# Side-chain replacements in a minibinder against a bacterial ATPase

Target, a bacterial ATPase or possibly one domain of it: MSHVVAVMEREAGLGYRLAGVELREASTAEEMGRKVEALSADPGVRLVLLDEDMFRGLPAALQRKLEESRMPVFLPVPALPLRTGAVRPEEYIARLIRRAVGYQIRIRR

Starting binder, 71 residues: MSKAEELVFEAIREIVEKGNIDGSIEYAEEALKEIEKEEMDDEKIGNLALIVALLAGFKYLKHLEEEEENQ

The two are predicted to dock like this:
Amino acid sequence: MSHVVAVMEREAGLGYRLAGVELREASTAEEMGRKVEALSADPGVRLVLLDEDMFRGLPAALQRKLEESRMPVFLPVPALPLRTGAVRPEEYIARLIRRAVGYQIRIRR
Amino acid sequence: MSKAEELVFEAIREIVEKGNIDGSIEYAEEALKEIEKEEMDDEKIGNLALIVALLAGFKYLKHLEEEEENQ
């Protein structure tokens, strides 16, 4: 699935790697900033999934540029795994479905 | 409703109603194959993001389940 890339920490990216998404590991907003600039220039990339907390740490001008991008589309996503181990499987599934539906609404604006 | 969207619905139902993580993964992977056959526009990119996020979550839960079995 070479047209989809994730930019996040290694552990947060585990589910995406298992789903076949290429992971570009980033541990800081600065590292993410460099990777998204490279990905913006890659014509083979259509969708980039970003760690939401790290995305919020980017300069505001860059956040806006990424939100306006249509080729590729940049989409902030919640970290996986969740930071609290107390979340029940059913609750985790429900939160995931809710977030996934939110992605559709955001893109269709 | 497109074929890919129908498969996403089946994946969600499989896990919610039956607790069948393996079945949900199978449906989500089929949805991914279907959406990849289509030309990408804004609507299809949204559906792709939904499918990828769900599949990533299902795969993560399966990973946790396997770790529990291997205590």
């Amino acid at each position: 699935m070479s047209h989809v890339v994730a930019v996040m920490e290694r552990e947060a990216g585990l589910g995406y790697r298992l789903a076949g998404v290429e992971l570009r590991e980033a541990s800081t907003a600065e590292e993410m900033g460099r990777k998204v600039e490279a990905l913006s220039a890659d014509p083979g990339v259509r969708l980039v999934l970003l760690d939401e907390d790290m995305f919020r740490g980017l300069p505001a001008a860059l956040q806006r540029k990424l939100e306006e991008s249509r080729m590729p589309v940049f989409l902030p996503v919640p970290a996986l795994p969740l930071r609290t181990g107390a979340v029940r499987p059913e609750e985790y599934i429900a939160r995931l479905i809710r977030r996934a539906v939110g992605y559709q609404i955001r893109i269709r604006r | 409703m497109s074929k890919a969207e129908e498969l996403v619905f089946e994946a969600i139902r499989e896990i919610v109603e039956k607790g069948n993580i393996d079945g949900s993964i199978e449906y989500a992977e089929e949805a991914l194959k279907e959406i990849e056959k289509e030309e990408m526009d804004d609507e299809k990119i949204g559906n792709l993001a939904l499918i990828v996020a769900l599949l990533a979550g299902f795969k993560y839960l399966k990973h946790l389940e396997e770790e529990e079995e291997n205590q």

The binder's third helix lies along a largely nonpolar surface of the target. Its early turns meet target residues R46, L47, R70, V73, Q104 and R108, its middle meets G15, Y16, A19, L96 and I97, and its later turns reach L14, L18, P81 and I93. The first two helices add contacts at the edges. Throughout, a letter with a number denotes a target residue, while binder residues are identified by position.

All structures and changes in binding described here are computational predictions rather than experimental observations.

## The stretch facing G15, Y16 and L18

The binder with A to N at position 56 is predicted to bind far more weakly than the starting design and is dropped. The original alanine, in helix 3, rests against G15 and Y16, whereas the variant cannot be placed reliably on the target. Glycine lets a neighbouring helix approach closely, so a larger, polar amide probably fits poorly here.

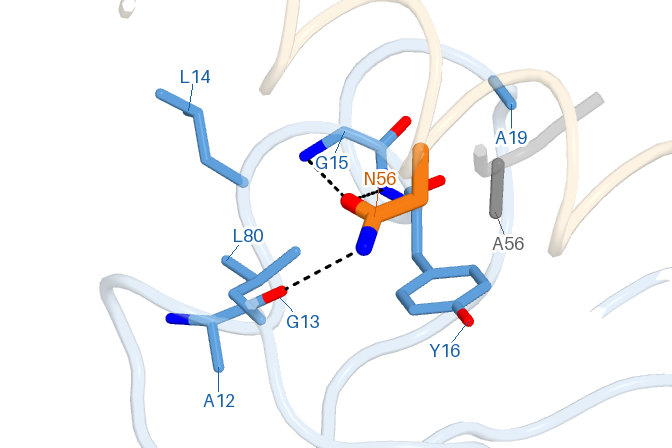
A to N at position 56 near target G15, Y16 and A19, with the old side chain in gray, the new one in orange and target residues in blue. In every panel, a dashed line is a polar contact in that particular model; the text counts only contacts that most of the models share.

The variant with A to K at position 56 is also discarded, with far weaker predicted binding and no dependable bound structure. Lysine puts a long, charged chain where a methyl group met G15 and Y16. Together with the asparagine result, this suggests a tight space that is unsuited to polar groups.

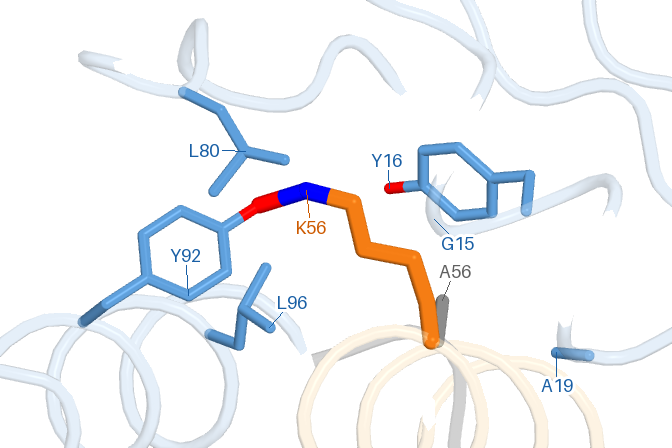
A to K at position 56, shown with target G15, Y16, A19 and L80.

With K to P at position 59, the binder is expected to fall far below the starting design, which is retained. The lysine lies against L18 and forms a hydrogen bond to its backbone, while the proline variant has no well-defined placement. Proline cannot supply that bond and may also distort helix 3 at this point.

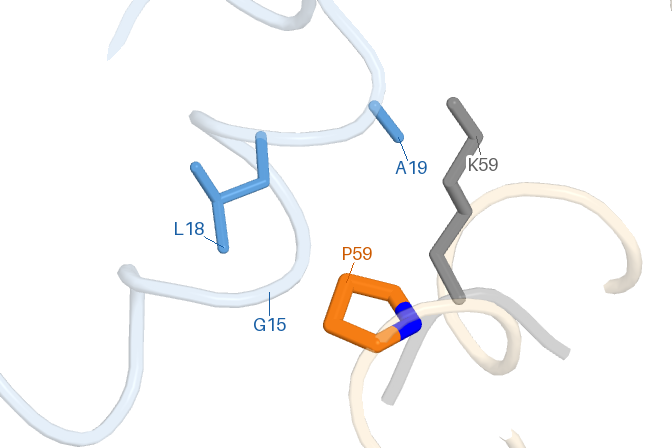
K to P at position 59, beside target G15, L18 and A19.

## The L96 surface and both ends of helix 3

Against the target, G to S at position 57 makes for a better predicted binder, which becomes the best design so far. Glycine only grazes L80, Y92 and L96, whereas serine settles against Y92. Nearby, position 50 gains contact with I97 and position 53 with L96, although position 5 loses its salt bridge to R108. Serine plausibly begins to fill an empty space, and it is less flexible in a helix than glycine.

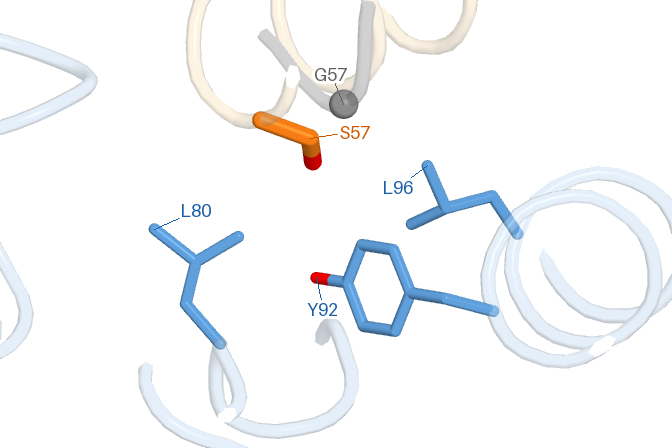
G to S at position 57, among target L80, Y92 and L96.

Replacing H with Y at position 63 gives predicted binding equivalent to the best design so far, and the replacement is not kept. Either ring rests on L14 late in helix 3, while position 42 loses contact with I107 in the variant. The larger ring finds no new partner.

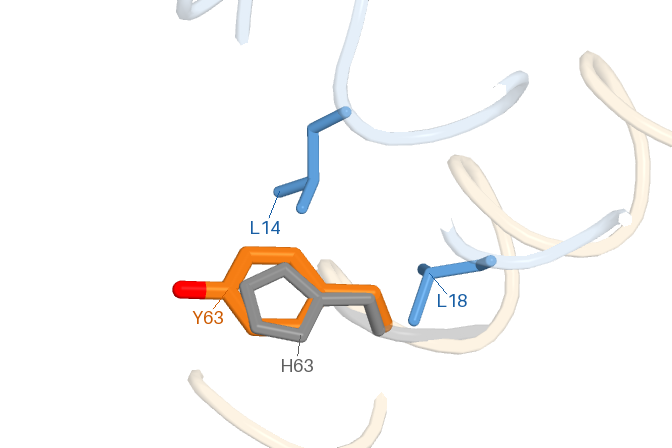
H to Y at position 63, next to target L14 and L18.

The binder with E to L at position 43 is comparable to the best design so far in predicted strength and is set aside. At the start of helix 3, a salt bridge to R108 gives way to contact with Q104. The charge pair thus appears dispensable, perhaps because nonpolar contact compensates for it.

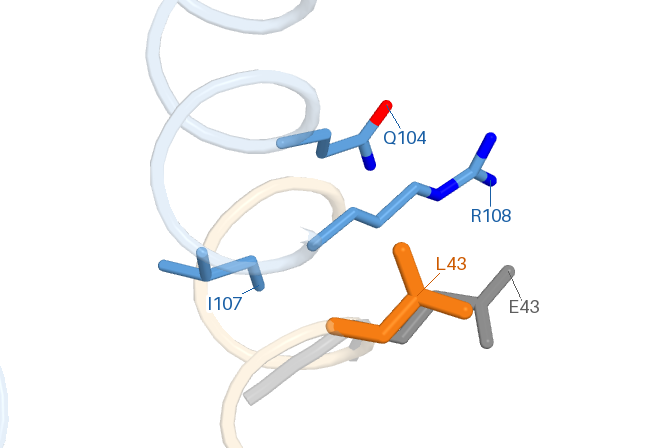
E to L at position 43, with target Q104, I107 and R108.

The variant combining E to G at position 36, E to K at position 43, A to L at position 53 and Y to F at position 60 is predicted to bind far worse and is dropped. Position 36, in helix 2, loses its faint contact with M1, and lysine at position 43 puts a positive charge near R108. Leucine at position 53 extends from L96 to Y16 and V77, and phenylalanine at position 60 adds G15, L80 and P81 to L14 and L82.

However, positions 50, 52 and 54 lose their respective contacts with I97, L49 and L96. Charge repulsion and disturbed packing are both plausible causes, but no single replacement can be blamed.

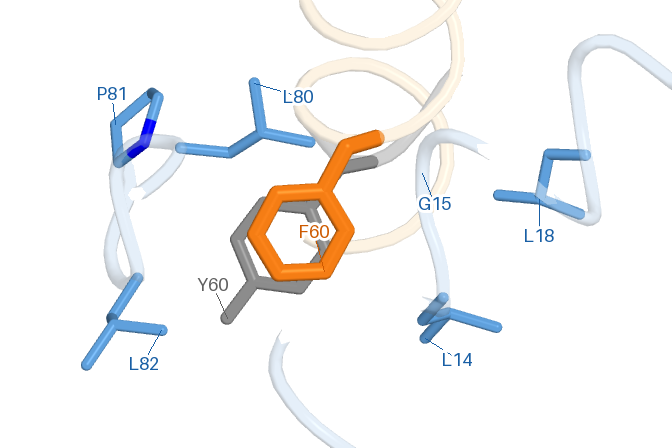
Y to F at position 60, among target L14, G15, L80, P81 and L82.

With I to L at position 15, I to W at position 45, G to E at position 46 and A to L at position 49, the modelled binder falls far short of the best design so far and is not retained. Originally, position 15 in helix 1 meets P89, position 45 meets L47, V73 and Y103, position 46 skims A100, Y103 and Q104, and position 49 meets L47. No reliable complex emerges for the variant. Enlarging three nearby side chains at once may overcrowd this end of helix 3.

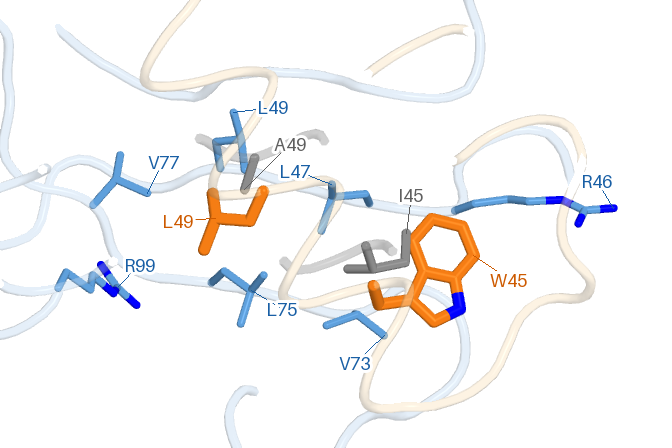
I to W at position 45 and A to L at position 49, near target L47, V73 and L75.

## The middle of helix 3 and its surroundings

Against the target, A to M at position 53 makes for a stronger predicted binder and is carried forward. Methionine keeps the contact with L96 and reaches V77, and serine at position 57 gains a hydrogen bond to Y92. The flexible, nonpolar chain probably fills space that alanine leaves open.

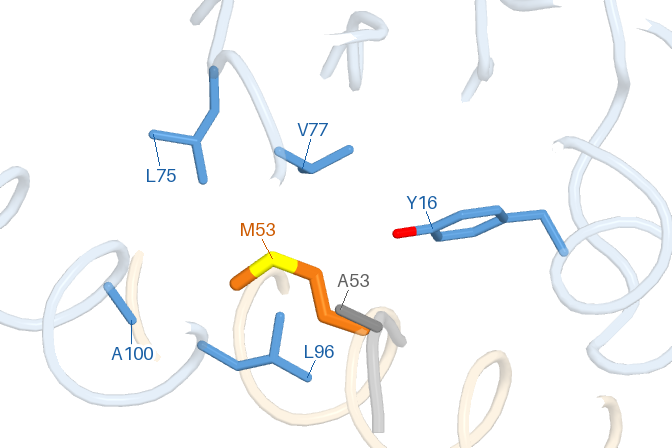
A to M at position 53, with target Y16, V77 and L96.

Combining I to V at position 15, V to G at position 52, A to V at position 56 and K to F at position 59 gives far weaker predicted binding, so the best design so far stands. The variant has no trustworthy placement. Position 15 had only brushed I93, but glycine removes a side chain that met M1, Y16 and L49, and phenylalanine cannot make the lysine's hydrogen bond to L18. Branched valine may also crowd G15 and Y16, although these effects cannot be separated.

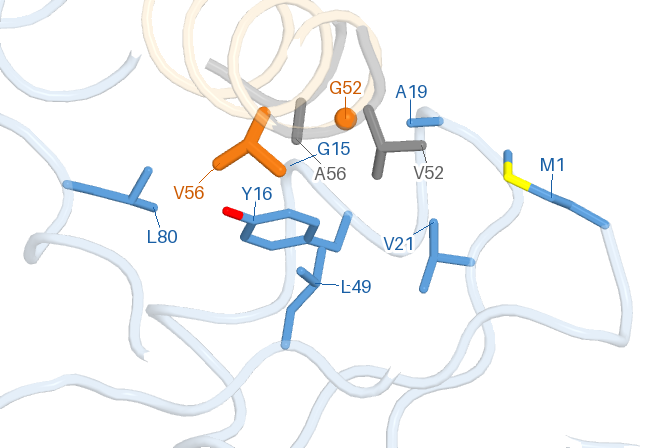
A to V at position 56 and V to G at position 52, laid onto the earlier design's pose near target M1, G15, Y16 and L49.

The binder with M to P at position 53 is comparable to the best design so far in predicted binding, and methionine stays. Proline keeps L96 but trades V77 for Y16 and L49. Positions 36 and 40 gain contacts with H3, and position 40 with R46, while positions 48 and 49 lose L47 and position 50 loses L96. Reaching V77 therefore seems optional if other nonpolar contacts replace it. The contacts do not explain why the helix tolerates proline here.

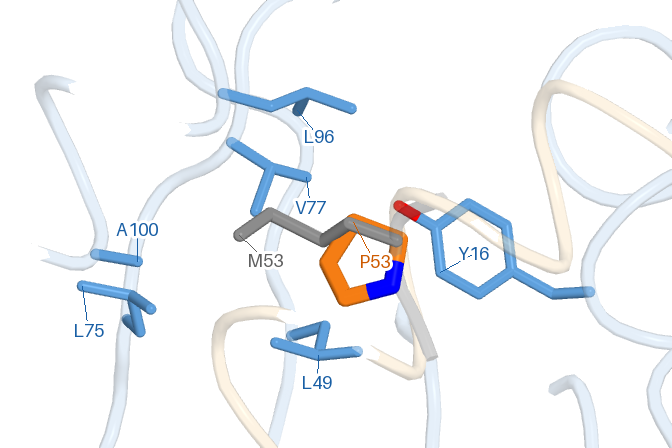
M to P at position 53, among target Y16, L49, V77 and L96.

The variant with E to M at position 43, N to E at position 47, S to Y at position 57 and L to M at position 64 is predicted to bind better and becomes the best design so far. Tyrosine at position 57 gives up the serine's hydrogen bond to Y92 but nestles among L80, P81, P89, Y92 and I93. Methionine at position 43 keeps a backbone hydrogen bond to Q104 and exchanges the R108 salt bridge for contact with Q104 and I107.

Position 47 loses its hydrogen bond to Q104, and position 64 leaves L82 and only grazes T84. Elsewhere, position 42 gains a backbone hydrogen bond to Y103, position 63 reaches L18, and position 58 loses I93. An aromatic ring filling a nonpolar pocket is an attractive explanation, but the gain belongs to the replacements as a group.

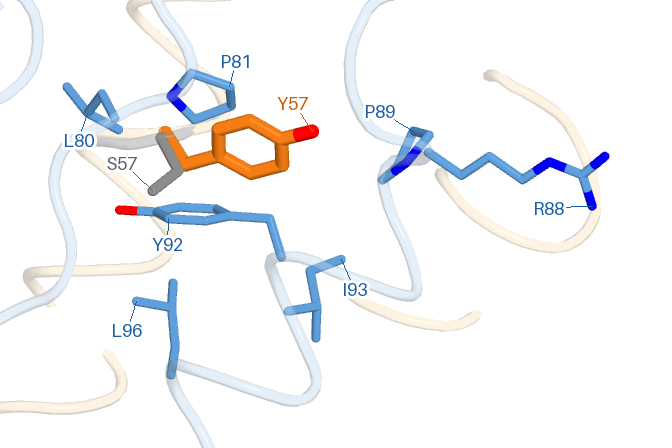
S to Y at position 57, surrounded by target L80, P81, P89, Y92 and I93.

## The flanks of the interface and the Y16 face

With M to W at position 40, L to M at position 48, K to L at position 59 and M to Y at position 64, the binder is expected to underperform the best design so far and is dropped. Tryptophan, in the loop before helix 3, lies against R46, but the backbone hydrogen bond to that residue is lost. Position 48 leaves L47 and only brushes V4, and position 63 loses L18.

In return, position 59 adds A19 to L18, position 64 forms a hydrogen bond to E11, and positions 15 and 50 gain P89 and A100, respectively. These gains apparently fail to offset the losses.

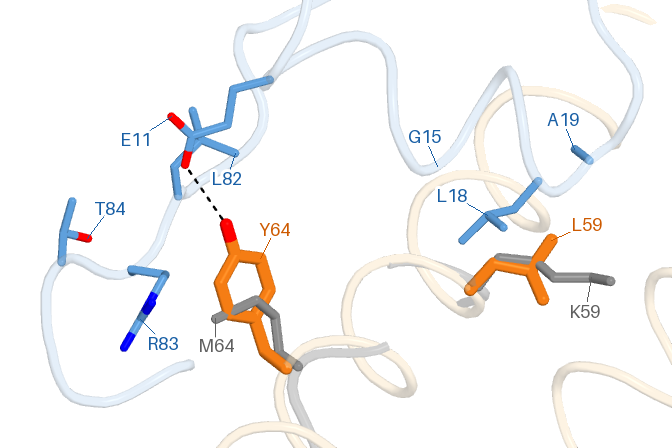
K to L at position 59 and M to Y at position 64, with target E11, L18, A19 and T84.

Against the target, A to R at position 49 leaves predicted binding about unchanged and is not adopted. Alanine touches L47, whereas arginine runs along L49 and L75 and forms hydrogen bonds to the backbone of P76 and R99. Position 50 trades I97 for A100, position 54 gains L96, and position 43 loses its bond to Q104. A long side chain fits here, but the cost of partly burying its charge may cancel the new bonds.

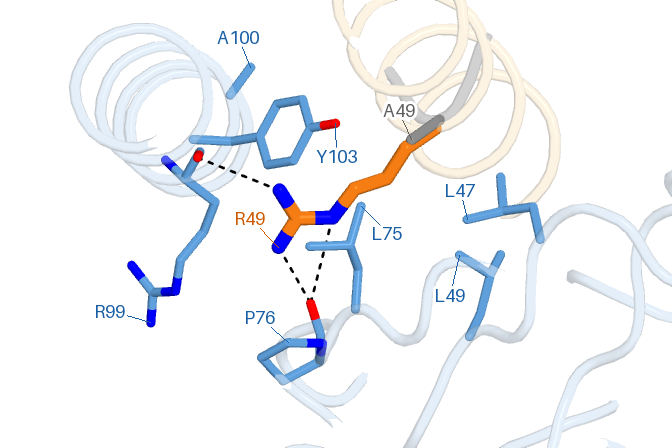
A to R at position 49, near target L47, L49, L75, P76 and R99.

Replacing I with V at position 45 gives an equivalent predicted binder, so isoleucine remains. Valine keeps R46 and V73 and adds L47, while position 42 gains a salt bridge to R46. The smaller branched side chain seems to cover this patch about equally well.

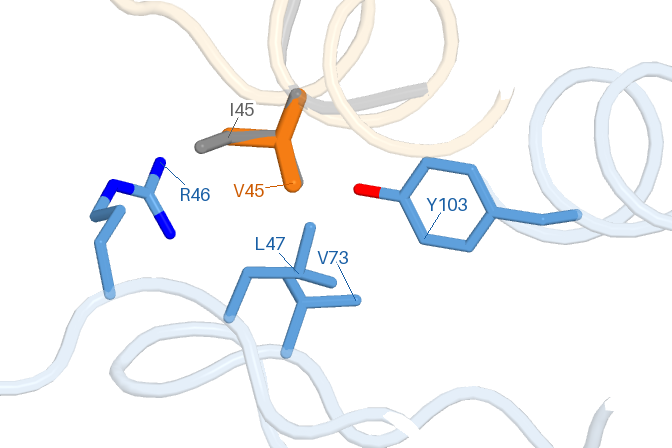
I to V at position 45, beside target R46, L47 and V73.

The binder with L to R at position 32 is comparable to the best design so far in modelled strength and is not kept. Both side chains reach from helix 2 to M1, and position 59 gains contact with A19 in the variant. Arginine's hydrocarbon stem can probably stand in for leucine at this edge.

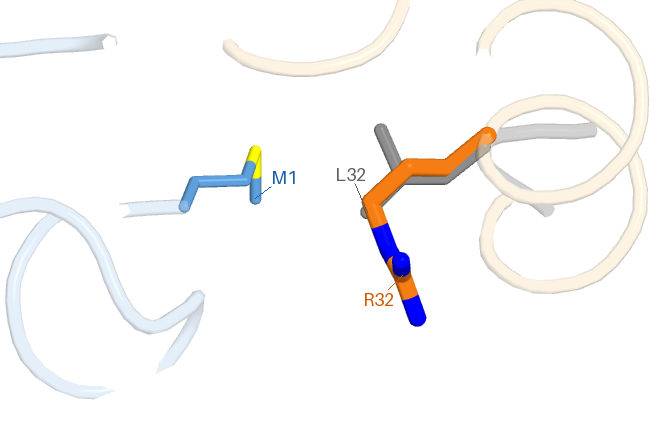
L to R at position 32, next to target M1.

The variant with E to K at position 68 brings neither gain nor loss in predicted binding and is set aside. Glutamate, near the end of helix 3, only skims T84, and lysine has no lasting contact with the target. Reversing a charge this far out appears to matter little.

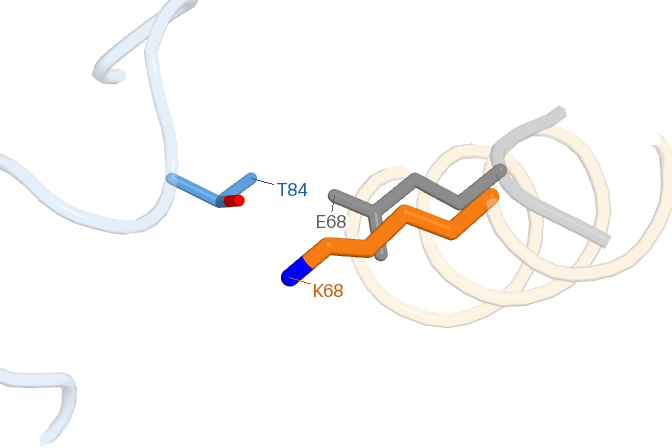
E to K at position 68, shown with target T84.

With I to M at position 45, L to V at position 55, K to R at position 59 and E to L at position 68, the binder is expected to match the best design so far, which is retained. Methionine adds L47 and Y103 to R46 and V73. Position 55 still meets A19, position 59 still meets L18, and position 68 stays clear of the target. Position 58 regains I93 as position 52 loses L49. The replacements at the interface largely preserve its chemistry, consistent with the lack of net change.

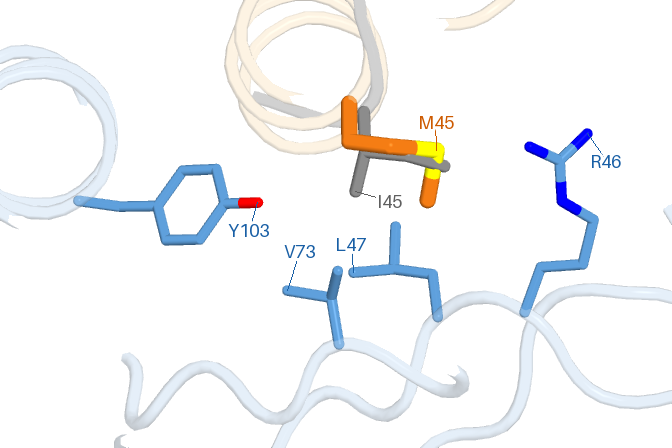
I to M at position 45, with target R46, L47, V73 and Y103.

Against the target, E to K at position 38, M to E at position 43, A to P at position 56 and Y to G at position 57 together make for a far weaker predicted binder, which is dropped. Loop position 38 has no persistent contact in either form, and position 43 loses Q104 and I107. Proline still meets G15 and Y16 and adds A19, but glycine vacates the tyrosine's pocket, only grazing L80, Y92 and L96.

The binder also shifts on the target: position 12 moves from I93 to I97, positions 15 and 40 gain I93 and H3, and positions 16 and 42 lose their links to E90 and Y103. The emptied pocket is a likely contributor, though its effect is not isolated.

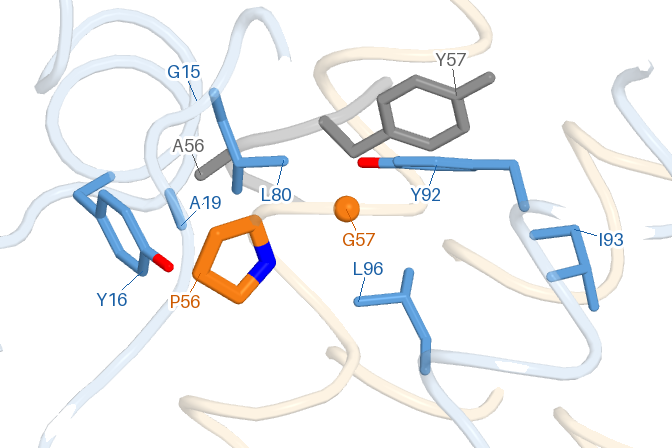
Y to G at position 57 and A to P at position 56, near target G15, Y16, L80, Y92 and I93.

## The final design and the target's preferences

The best design overall has this sequence: MSKAEELVFEAIREIVEKGNIDGSIEYAEEALKEIEKEEMDDMKIGELALIVMLLAYFKYLKHMEEEEENQ

It differs from the start by E to M at position 43, N to E at position 47, A to M at position 53, G to Y at position 57 and L to M at position 64. Its interface is modelled with confidence, and its predicted binding is far better than that of the starting design.

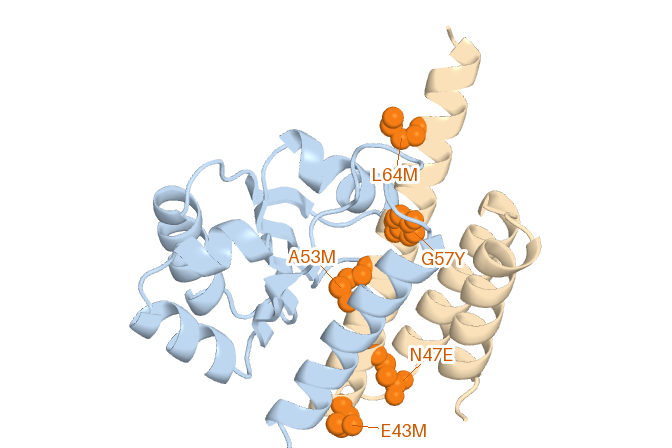
The final complex, with the target in pale blue, the binder in pale orange and the side chains that differ from the start as orange spheres.

The predictions favor a binder whose third helix presents a closely fitted nonpolar face. Position 56 is best left as alanine against G15 and Y16, since every variant that changes it fares far worse. Position 57 benefits from having a side chain: serine helps on its own, and tyrosine, as part of a favorable combination, fills the pocket around Y92. Position 53 favors methionine over alanine near L96, with proline performing similarly. Nonpolar residues at positions 48, 50, 52, 54 and 55 and tyrosine at position 60 complete this face.

Toward the edges, the predictions allow more variety. Position 43 does not need its salt bridge, position 45 accepts medium-sized nonpolar side chains, and lysine or arginine appears to suit position 59 against L18. The replacements tested alone at positions 32, 49, 63 and 68 change little. The clearest things to avoid are larger polar residues at position 56 and proline at position 59. Combinations also argue, less directly, against glycine at position 52, a positive charge at position 43 beside R108, and simultaneous enlargement of positions 45, 46 and 49.